Nanobody variants against a Pseudomonas DUF3077 protein

The target is a DUF3077 domain-containing protein from Pseudomonas: MNTVESIADDGIEHARYCTEQARWLNALGTSICDALVGGKASPDIRADRAKELASLICYLAHNLIHYSESRASEMEKELAAL

The starting nanobody, numbered sequentially along its chain, is: EVQLVESGGGLVQPGGSLTLSCAASGFTFSSYIMAWYRQAPGKKRELVAGILKSGVTFYMDSVKGRFTISRDNAKNSVYLQMNSLRAEDTAVYYCAALDPSRMGQLYWGQGTLVTVSS

Backbone model:
């Protein structure tokens, strides 16, 4: 059902999803910095942890871009149909 | 061929506990990041918890203190212990594997349904 209320609800849901993804990106990026600054583990192990975290960041970022572009396009169509 | 098979889903009352398991095959399990995602009806799939090959764990805020991810490399398995379950935890839970050497490639299981209802 295409109503102004339903389109607004979808936009709110999208905004909350973006917020949660941004929290993940921030936490993972912080973890990379922590791994690279130092610690008891060897530099090779710390670099490997940073690579693991970066891989997850890349996945989350690519997924968020795709989702946001798709969501924006769908909402534009729904608004035009009103 | 990469295969991830989840099990342990079911119906549980609020405040209850459940353990999800994921058996992995077709890849070098000990070299991968393992994670649990969930998808509630009408919502997008979201990352719940993950565990690095080193054993370092991370969690979404709403599950911290209630959920525990673990891995057993000898059994090629990852687990999610879920305690103090709430209605908002109702979802299909997916096991996921990420190859850190192939930046951004992620494999999925078929999912297991968890329903938290009084």
């Amino acid at each position: 059902m295409n109503t102004v209320e339903s389109i607004a609800d979808d936009g709110i849901e999208h905004a909350r999803y973006c917020t949660e993804q941004a929290r993940w990106l921030n936490a993972l990026g912080t973890s990379i910095c922590d791994a690279l600054v130092g610690g008891k583990a060897s530099p090779d192990i710390r670099a490997d942890r940073a690579k693991e975290l970066a891989s997850l960041i890349c996945y989350l970022a690519h997924n968020l871009i795709h989702y946001s572009e798709s969501r924006a396009s769908e909402m534009e169509k729904e608004l035009a149909a009103l | 061929e990469v295969q991830l098979v989840e099990s342990g889903g079911g119906l549980v009352q609020p405040g209850g506990s459940l353990t999800l398991s994921c058996a992995a095959s077709g890849f070098t399990f000990s070299s991968y990041i393992m994670a649990w995602y969930r998808q509630a009806p009408g919502k997008k799939r979201e990352l719940v918890a993950g565990i690095l090959k080193s054993g370092v764990t991370f969690y979404m805020d709403s599950v911290k203190g209630r959920f525990t991810i673990s891995r057993d490399n000898a059994k090629n398995s990852v687990y999610l212990q879920m305690n103090s379950l709430r209605a908002e935890d109702t979802a299909v839970y997916y096991c996921a594997a990420l190859d850190p050497s192939r930046m951004g490639q992620l494999y999925w299981g078929q999912g297991t349904l968890v329903t938290v209802s009084s």

Every structure and outcome here is computed, so each verdict comes from a prediction and none from an experiment.

1. Binder K53, in CDR2, forms a salt bridge with target D48, rests against target E52 and shares a backbone hydrogen bond with it. True or false: K53R would cost the starting design, our first baseline, some binding. True; predicted binding falls, and lysine stays. No reliable pose emerges to show why, but since both residues are positive, charge alone seems insufficient here.

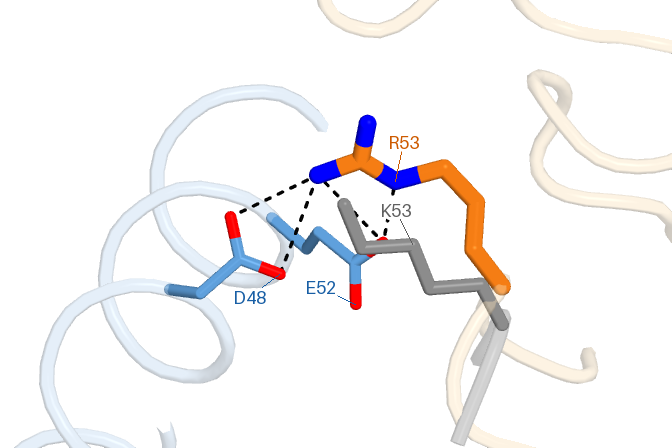
K53R beside target D48 and E52, with the old side chain gray, the new one orange and target residues blue. In every panel, a dashed line is a polar contact in that particular model; only those that persist from model to model count as bonds in the text.

2. In CDR2, binder L52 lies against target E52 and L53, while binder F58 covers target W24, L28 and L56. Would you agree that L52K+F58N makes a better binder than the baseline? You should disagree; it is predicted to bind far worse and is set aside. Its placement is uncertain. Polar side chains probably suit these largely hydrophobic surfaces poorly, though this mutant cannot separate the two changes.

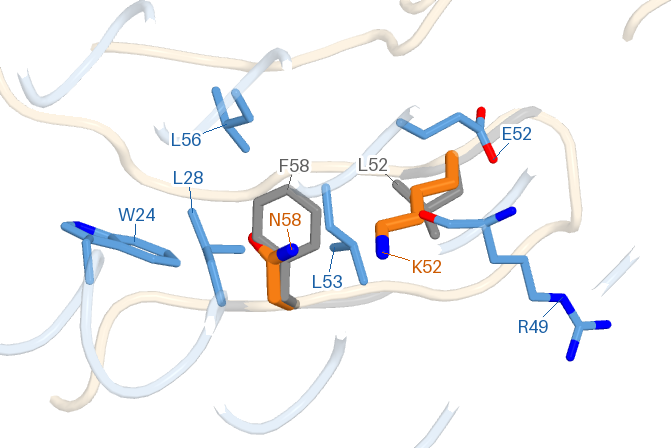
L52K+F58N laid onto the baseline's pose, near target W24, L28, E52, L53 and L56.

3. Now take L52K alone, replacing the leucine that meets target E52 and L53. Does it compromise recognition of the target? Yes, predicted recognition suffers badly, and the baseline stands. The new contacts cannot be assigned. Lysine could in principle pair with the glutamate, but leucine's nonpolar packing appears to be worth much more.

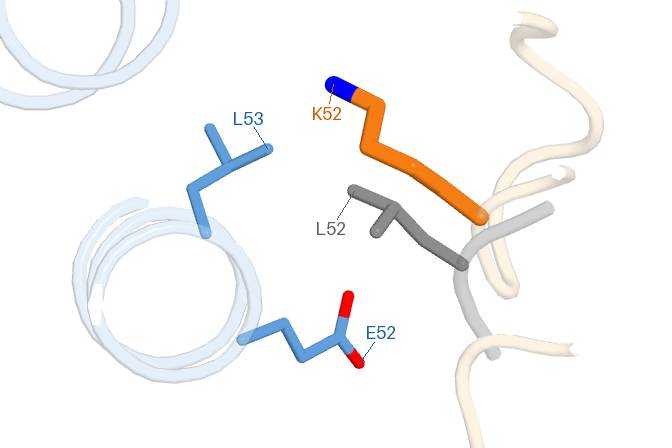
L52K beside target E52 and L53.

4. Binder I33 in CDR1, K53 in CDR2 and P100 in CDR3 all touch target E52, and K53 also pairs with target D48. True or false: I33N+K53N+P100Q would sacrifice some binding. True; modelled binding weakens, and none is kept. There is no dependable structure, but the three amides remove a positive charge and nonpolar surface around an acidic site, and either loss could matter.

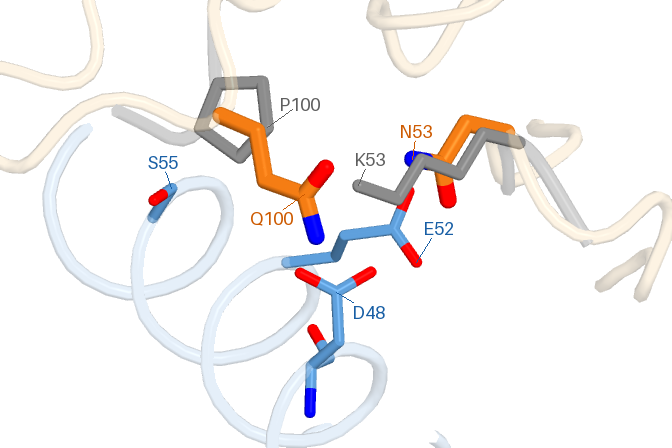
P100Q and K53N superimposed on the baseline's pose, with target D48, E52 and S55.

5. In CDR3, binder M103 sits against target S55 and G104 only grazes target Y59, while binder K53 holds target D48 and E52. Suppose someone claims that K53R+M103Y+G104R beats the baseline. Agree or disagree? Agree; it is predicted to bind better and becomes the baseline. R53 adds a salt bridge to target E52, Y103 reaches target C58 as well as S55, and R104 lies against target H62 and hydrogen bonds to it. Since K53R alone is unfavorable, the gain probably comes from one or both CDR3 changes.

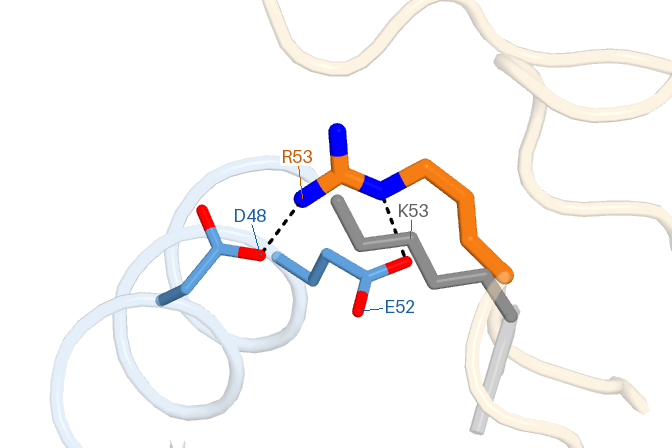
The K53R change of this mutant, with target D48 and E52.

6. Binder R104 now has both packing and a hydrogen bond with target H62. Does R104Y compromise recognition? No, predicted recognition is about the same, and the baseline keeps arginine. Tyrosine gives up the hydrogen bond but touches target C58 as well as H62, so broader packing may make up the difference.

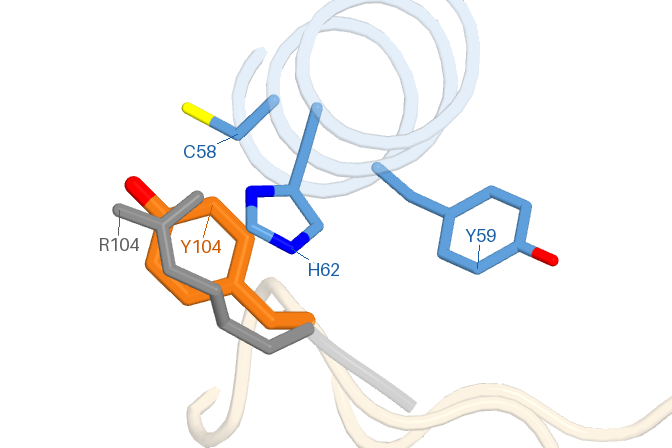
R104Y near target C58, Y59 and H62.

7. Consider a larger ring in place of that same arginine on target H62. True or false: R104W would cost some binding. True; computed binding drops, so arginine remains. The mutant has no trustworthy pose. Because tyrosine is tolerated, the difficulty may be tryptophan's bulk or shape more than the missing charge.

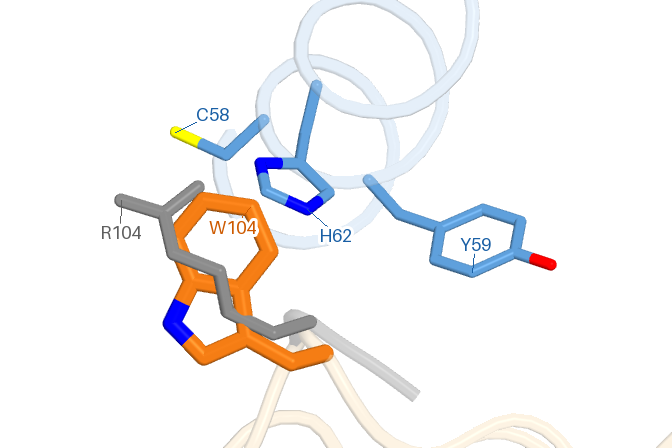
R104W near target C58, Y59 and H62.

8. The binder's own Y59, in CDR2, just brushes target W24, while its R104 engages target H62. Is it fair to claim that Y59P+R104I improves on the baseline? No; it is expected to bind far worse and is dropped. Without a reliable pose, the cause stays open. Proline may distort the strand beside binder F58, and isoleucine's side chain cannot supply arginine's hydrogen bond.

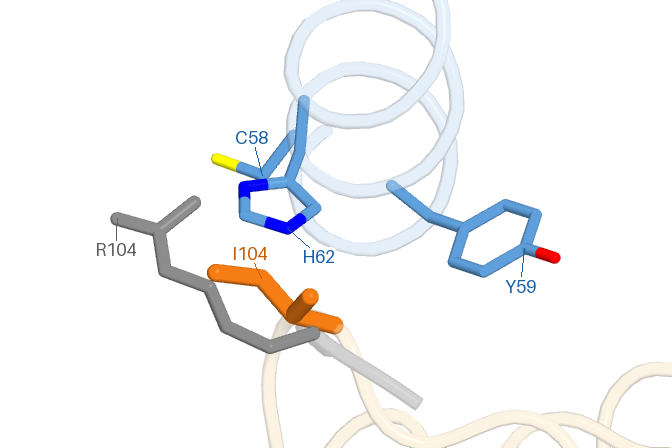
The R104I change, with target C58, Y59 and H62.

9. Binder R53 pairs with target D48 and E52, binder L98 meets target L56, and binder P100 leans on target E52. Does R53H+L98M+P100L compromise recognition? Yes, severely in the prediction, and the baseline holds. The new contacts are unclear. A mostly neutral histidine would weaken the salt bridges, and replacing proline might loosen CDR3, but no single change can be blamed.

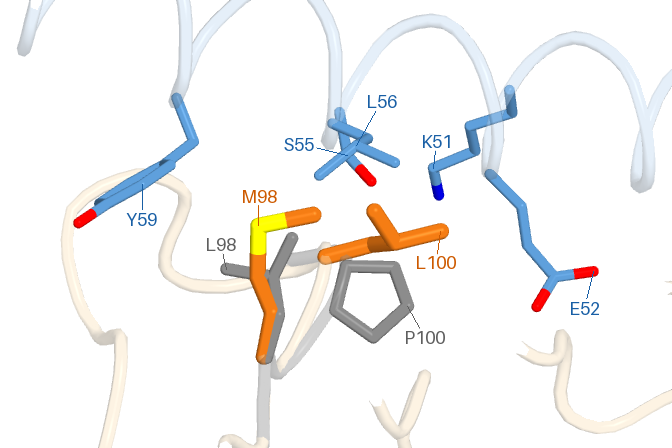
P100L and L98M laid onto the baseline's pose, near target E52, S55, L56 and Y59.

10. Binder S54 skims target R49 and E52, binder R104 hydrogen bonds to target H62, and binder L106 rests on target Y59. True or false: S54T+R104Q+L106H would give up some binding. True; predicted binding is weaker, and the changes are discarded. T54 remains peripheral, H106 still meets target Y59, and Q104 touches target H62 without the hydrogen bond. R104Y loses that bond harmlessly, so uncompensated packing or the more polar residue at 106 may contribute.

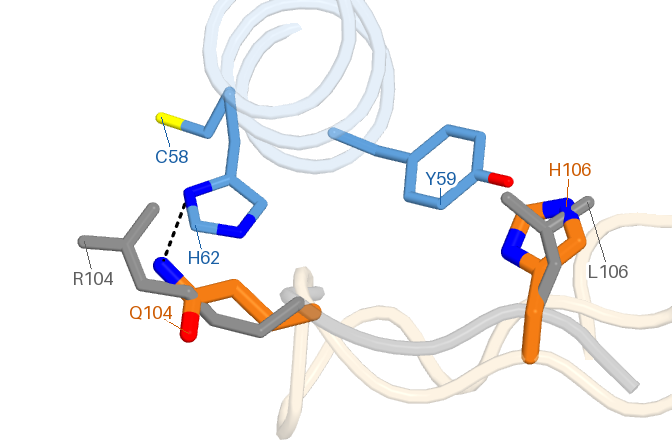
R104Q and L106H beside target C58, Y59 and H62.

11. Binder F58 spans target W24, L28 and L56, and binder Y103 covers target S55 and C58. The claim is that F58V+Y103P binds better than the baseline. Agree or disagree? Agree; modelled binding improves, and this becomes the baseline. V58 keeps target W24 and L28 but loses L56, while P103 retains both of tyrosine's partners. These contacts do not explain the gain; an easier fit at 58 or a stiffer CDR3 is possible.

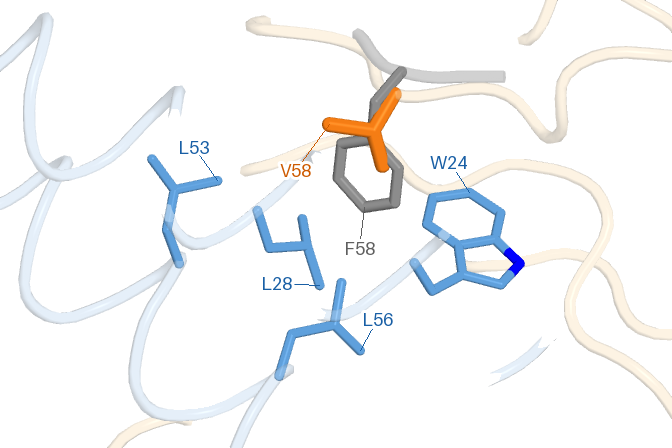
F58V among target W24, L28, L53 and L56.

12. In this baseline, binder R104 still lies against target H62, though without the hydrogen bond. Does R104G compromise recognition? Yes, predicted recognition falls sharply, and arginine stays. No convincing pose is found. Glycine removes the side chain and frees the backbone, so the loop may lose both its hold on target H62 and its shape.

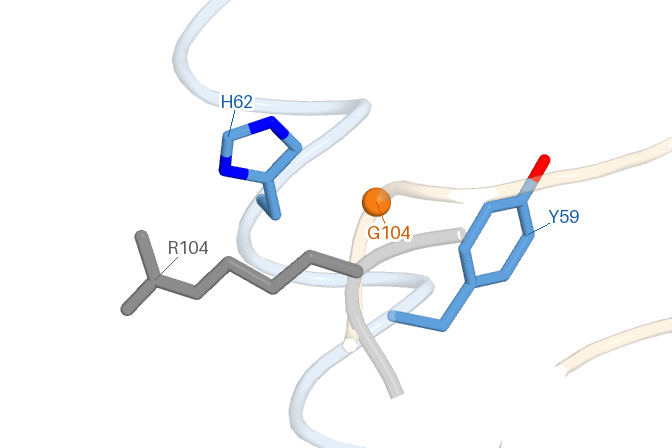
R104G beside target Y59 and H62.

13. Binder R53 makes salt bridges to both target D48 and E52. True or false: R53K would cost some binding. False; it gains predicted binding and joins the baseline. Lysine loses the salt bridge to E52 but keeps the one to D48, along with the packing and backbone hydrogen bond at E52. As in the first mutant, lysine outranks arginine, perhaps because its slimmer tip fits more easily.

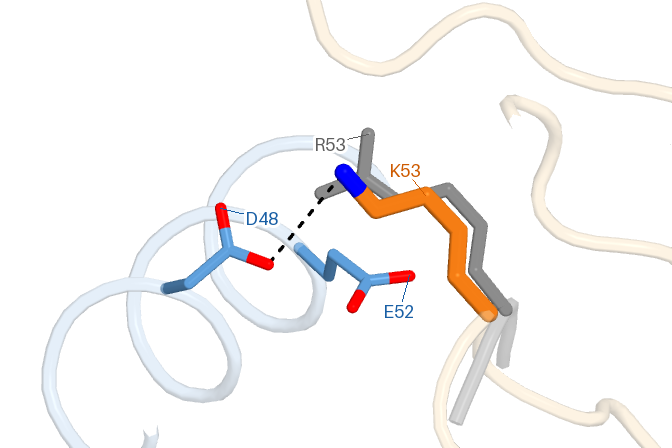
R53K beside target D48 and E52.

14. Binder L52 now nestles among target R49, E52 and L53. Would you accept the claim that L52H makes a better binder? You should reject it; computed binding is far worse, and leucine is retained. The histidine cannot be placed with confidence. Together with L52K, this suggests a site that favors a nonpolar side chain against target L53 and the carbon stems of its charged neighbors.

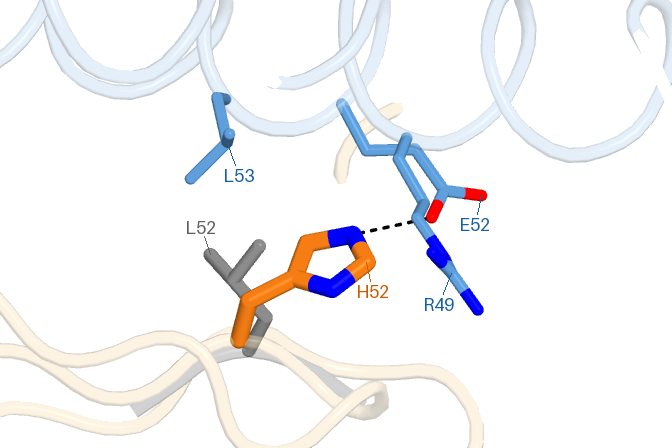
L52H among target R49, E52 and L53.

15. Binder K53 engages target D48 and E52, binder V58 meets target W24 and L28, and binder Q105 has only glancing contact with target Y59. Does K53R+V58F+Q105P compromise recognition? Yes, the predicted loss is large, and the baseline is unchanged. The pose is unresolved. Arginine is already disfavored at 53, phenylalanine may fit this background less well, and another proline could bend CDR3; their shares are unknown.

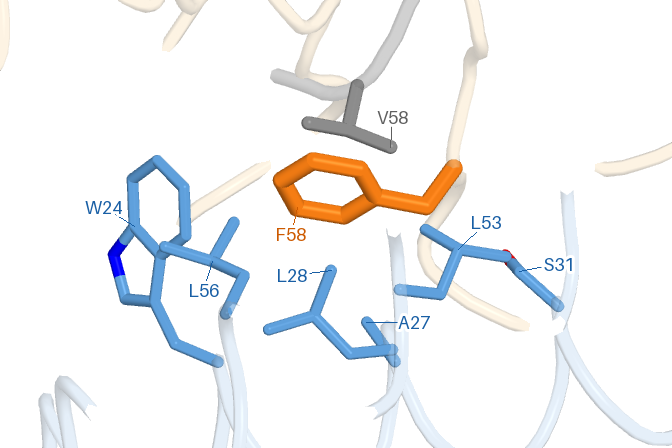
The V58F change, with target residues including W24, L28, L53 and L56.

16. Binder I33, L52 and K53 surround target E52, with L52 also reaching target R49 and L53, and K53 pairing with target D48. Someone claims that I33N+L52W+K53H outperforms the baseline. Agree or disagree? Disagree; it is predicted to bind far worse and is not kept. With no reliable structure, crowding by tryptophan, a weakened salt bridge and lost packing at 33 all remain plausible.

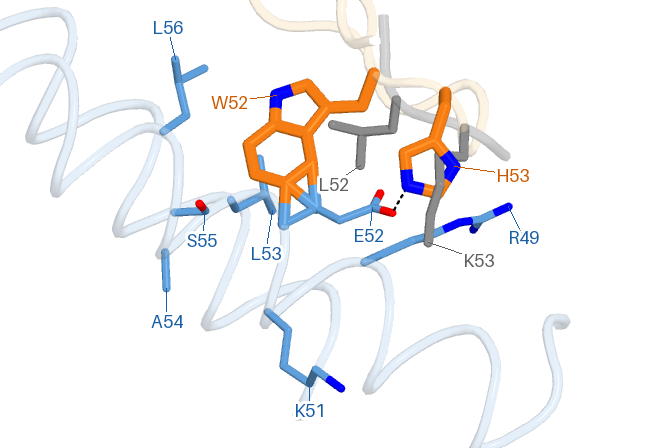
L52W and K53H near target residues including R49, E52, L53 and L56.

17. Binder P103 touches target S55 and C58. True or false: P103W would cost some binding. False; expected binding rises, and this mutant becomes the baseline. Tryptophan keeps both contacts and extends to target Y59 and H62, while binder R104 loses its packing against H62. The broad ring probably covers this stretch of helix well enough to outweigh that loss.

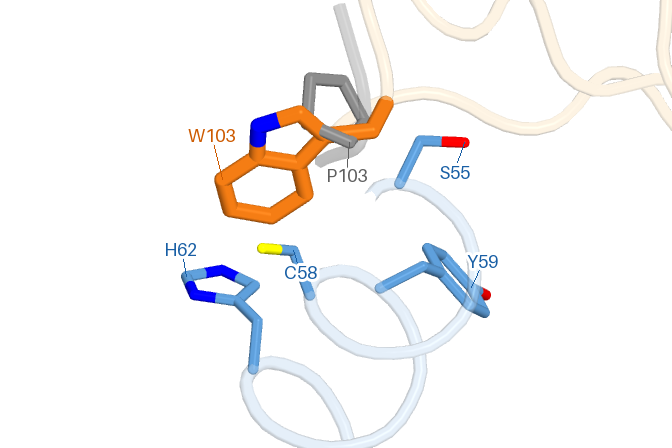
P103W alongside target S55, C58, Y59 and H62.

18. Binder K53 still pairs with target D48 and rests on E52, and binder V58 sits against target W24 and L28. Does K53Y+V58M compromise recognition? Yes, modelled recognition is much poorer, and the baseline stands. M58 adds contacts with target L53 and L56, while Y53 keeps only the backbone hydrogen bond to target E52. Losing lysine's salt bridge and packing is a likely cause, although methionine is not tested alone.

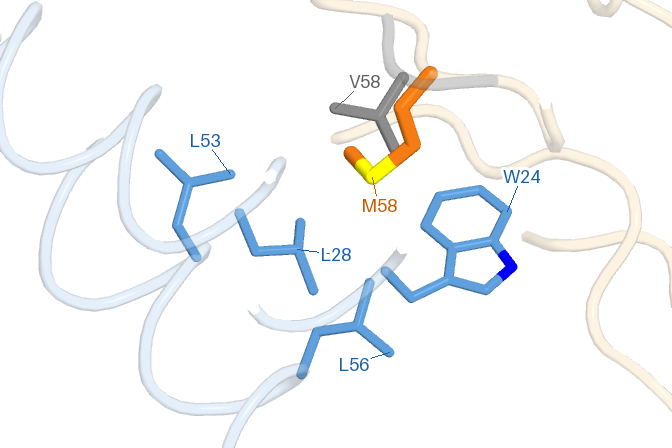
V58M among target W24, L28, L53 and L56.

The best design overall is mutant 17, which differs from the start by F58V+M103W+G104R. It is predicted to bind far better than the start, with a confidently modelled interface. Its sequence is: EVQLVESGGGLVQPGGSLTLSCAASGFTFSSYIMAWYRQAPGKKRELVAGILKSGVTVYMDSVKGRFTISRDNAKNSVYLQMNSLRAEDTAVYYCAALDPSRWRQLYWGQGTLVTVSS

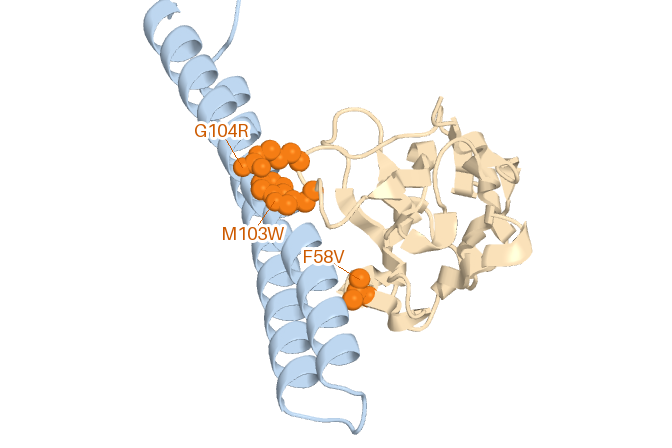
The whole final complex, with the target pale blue, the binder pale orange and the side chains that differ from the start as orange spheres.

So what does this target want from a binder? Around target D48 to L53, the predictions favor leucine at binder position 52 for nonpolar packing and lysine at 53 for the salt bridge to D48. Along target S55 to H62, they favor a broad aromatic side chain, tryptophan, at binder 103. At binder 104, arginine and tyrosine do about equally well, though that comparison is made without W103. Valine at binder 58 suits target W24 and L28, but its benefit is never isolated.

Other contacts complete the modelled interface without being tested singly. Binder I33 and P100 flank target E52, binder V56 meets target R49, and binder L98 and L106 cover target S55, L56 and Y59. From the framework, L47 and M60 lie against target W24, K44 meets target Y17 and Y67, and K43 pairs with target E13.

The predictions disfavor lysine or histidine at binder 52, arginine in place of lysine at 53, and glycine or tryptophan at 104. They also caution against judging a design by added contacts alone, since arginine at 53 makes an extra salt bridge and still ranks below lysine.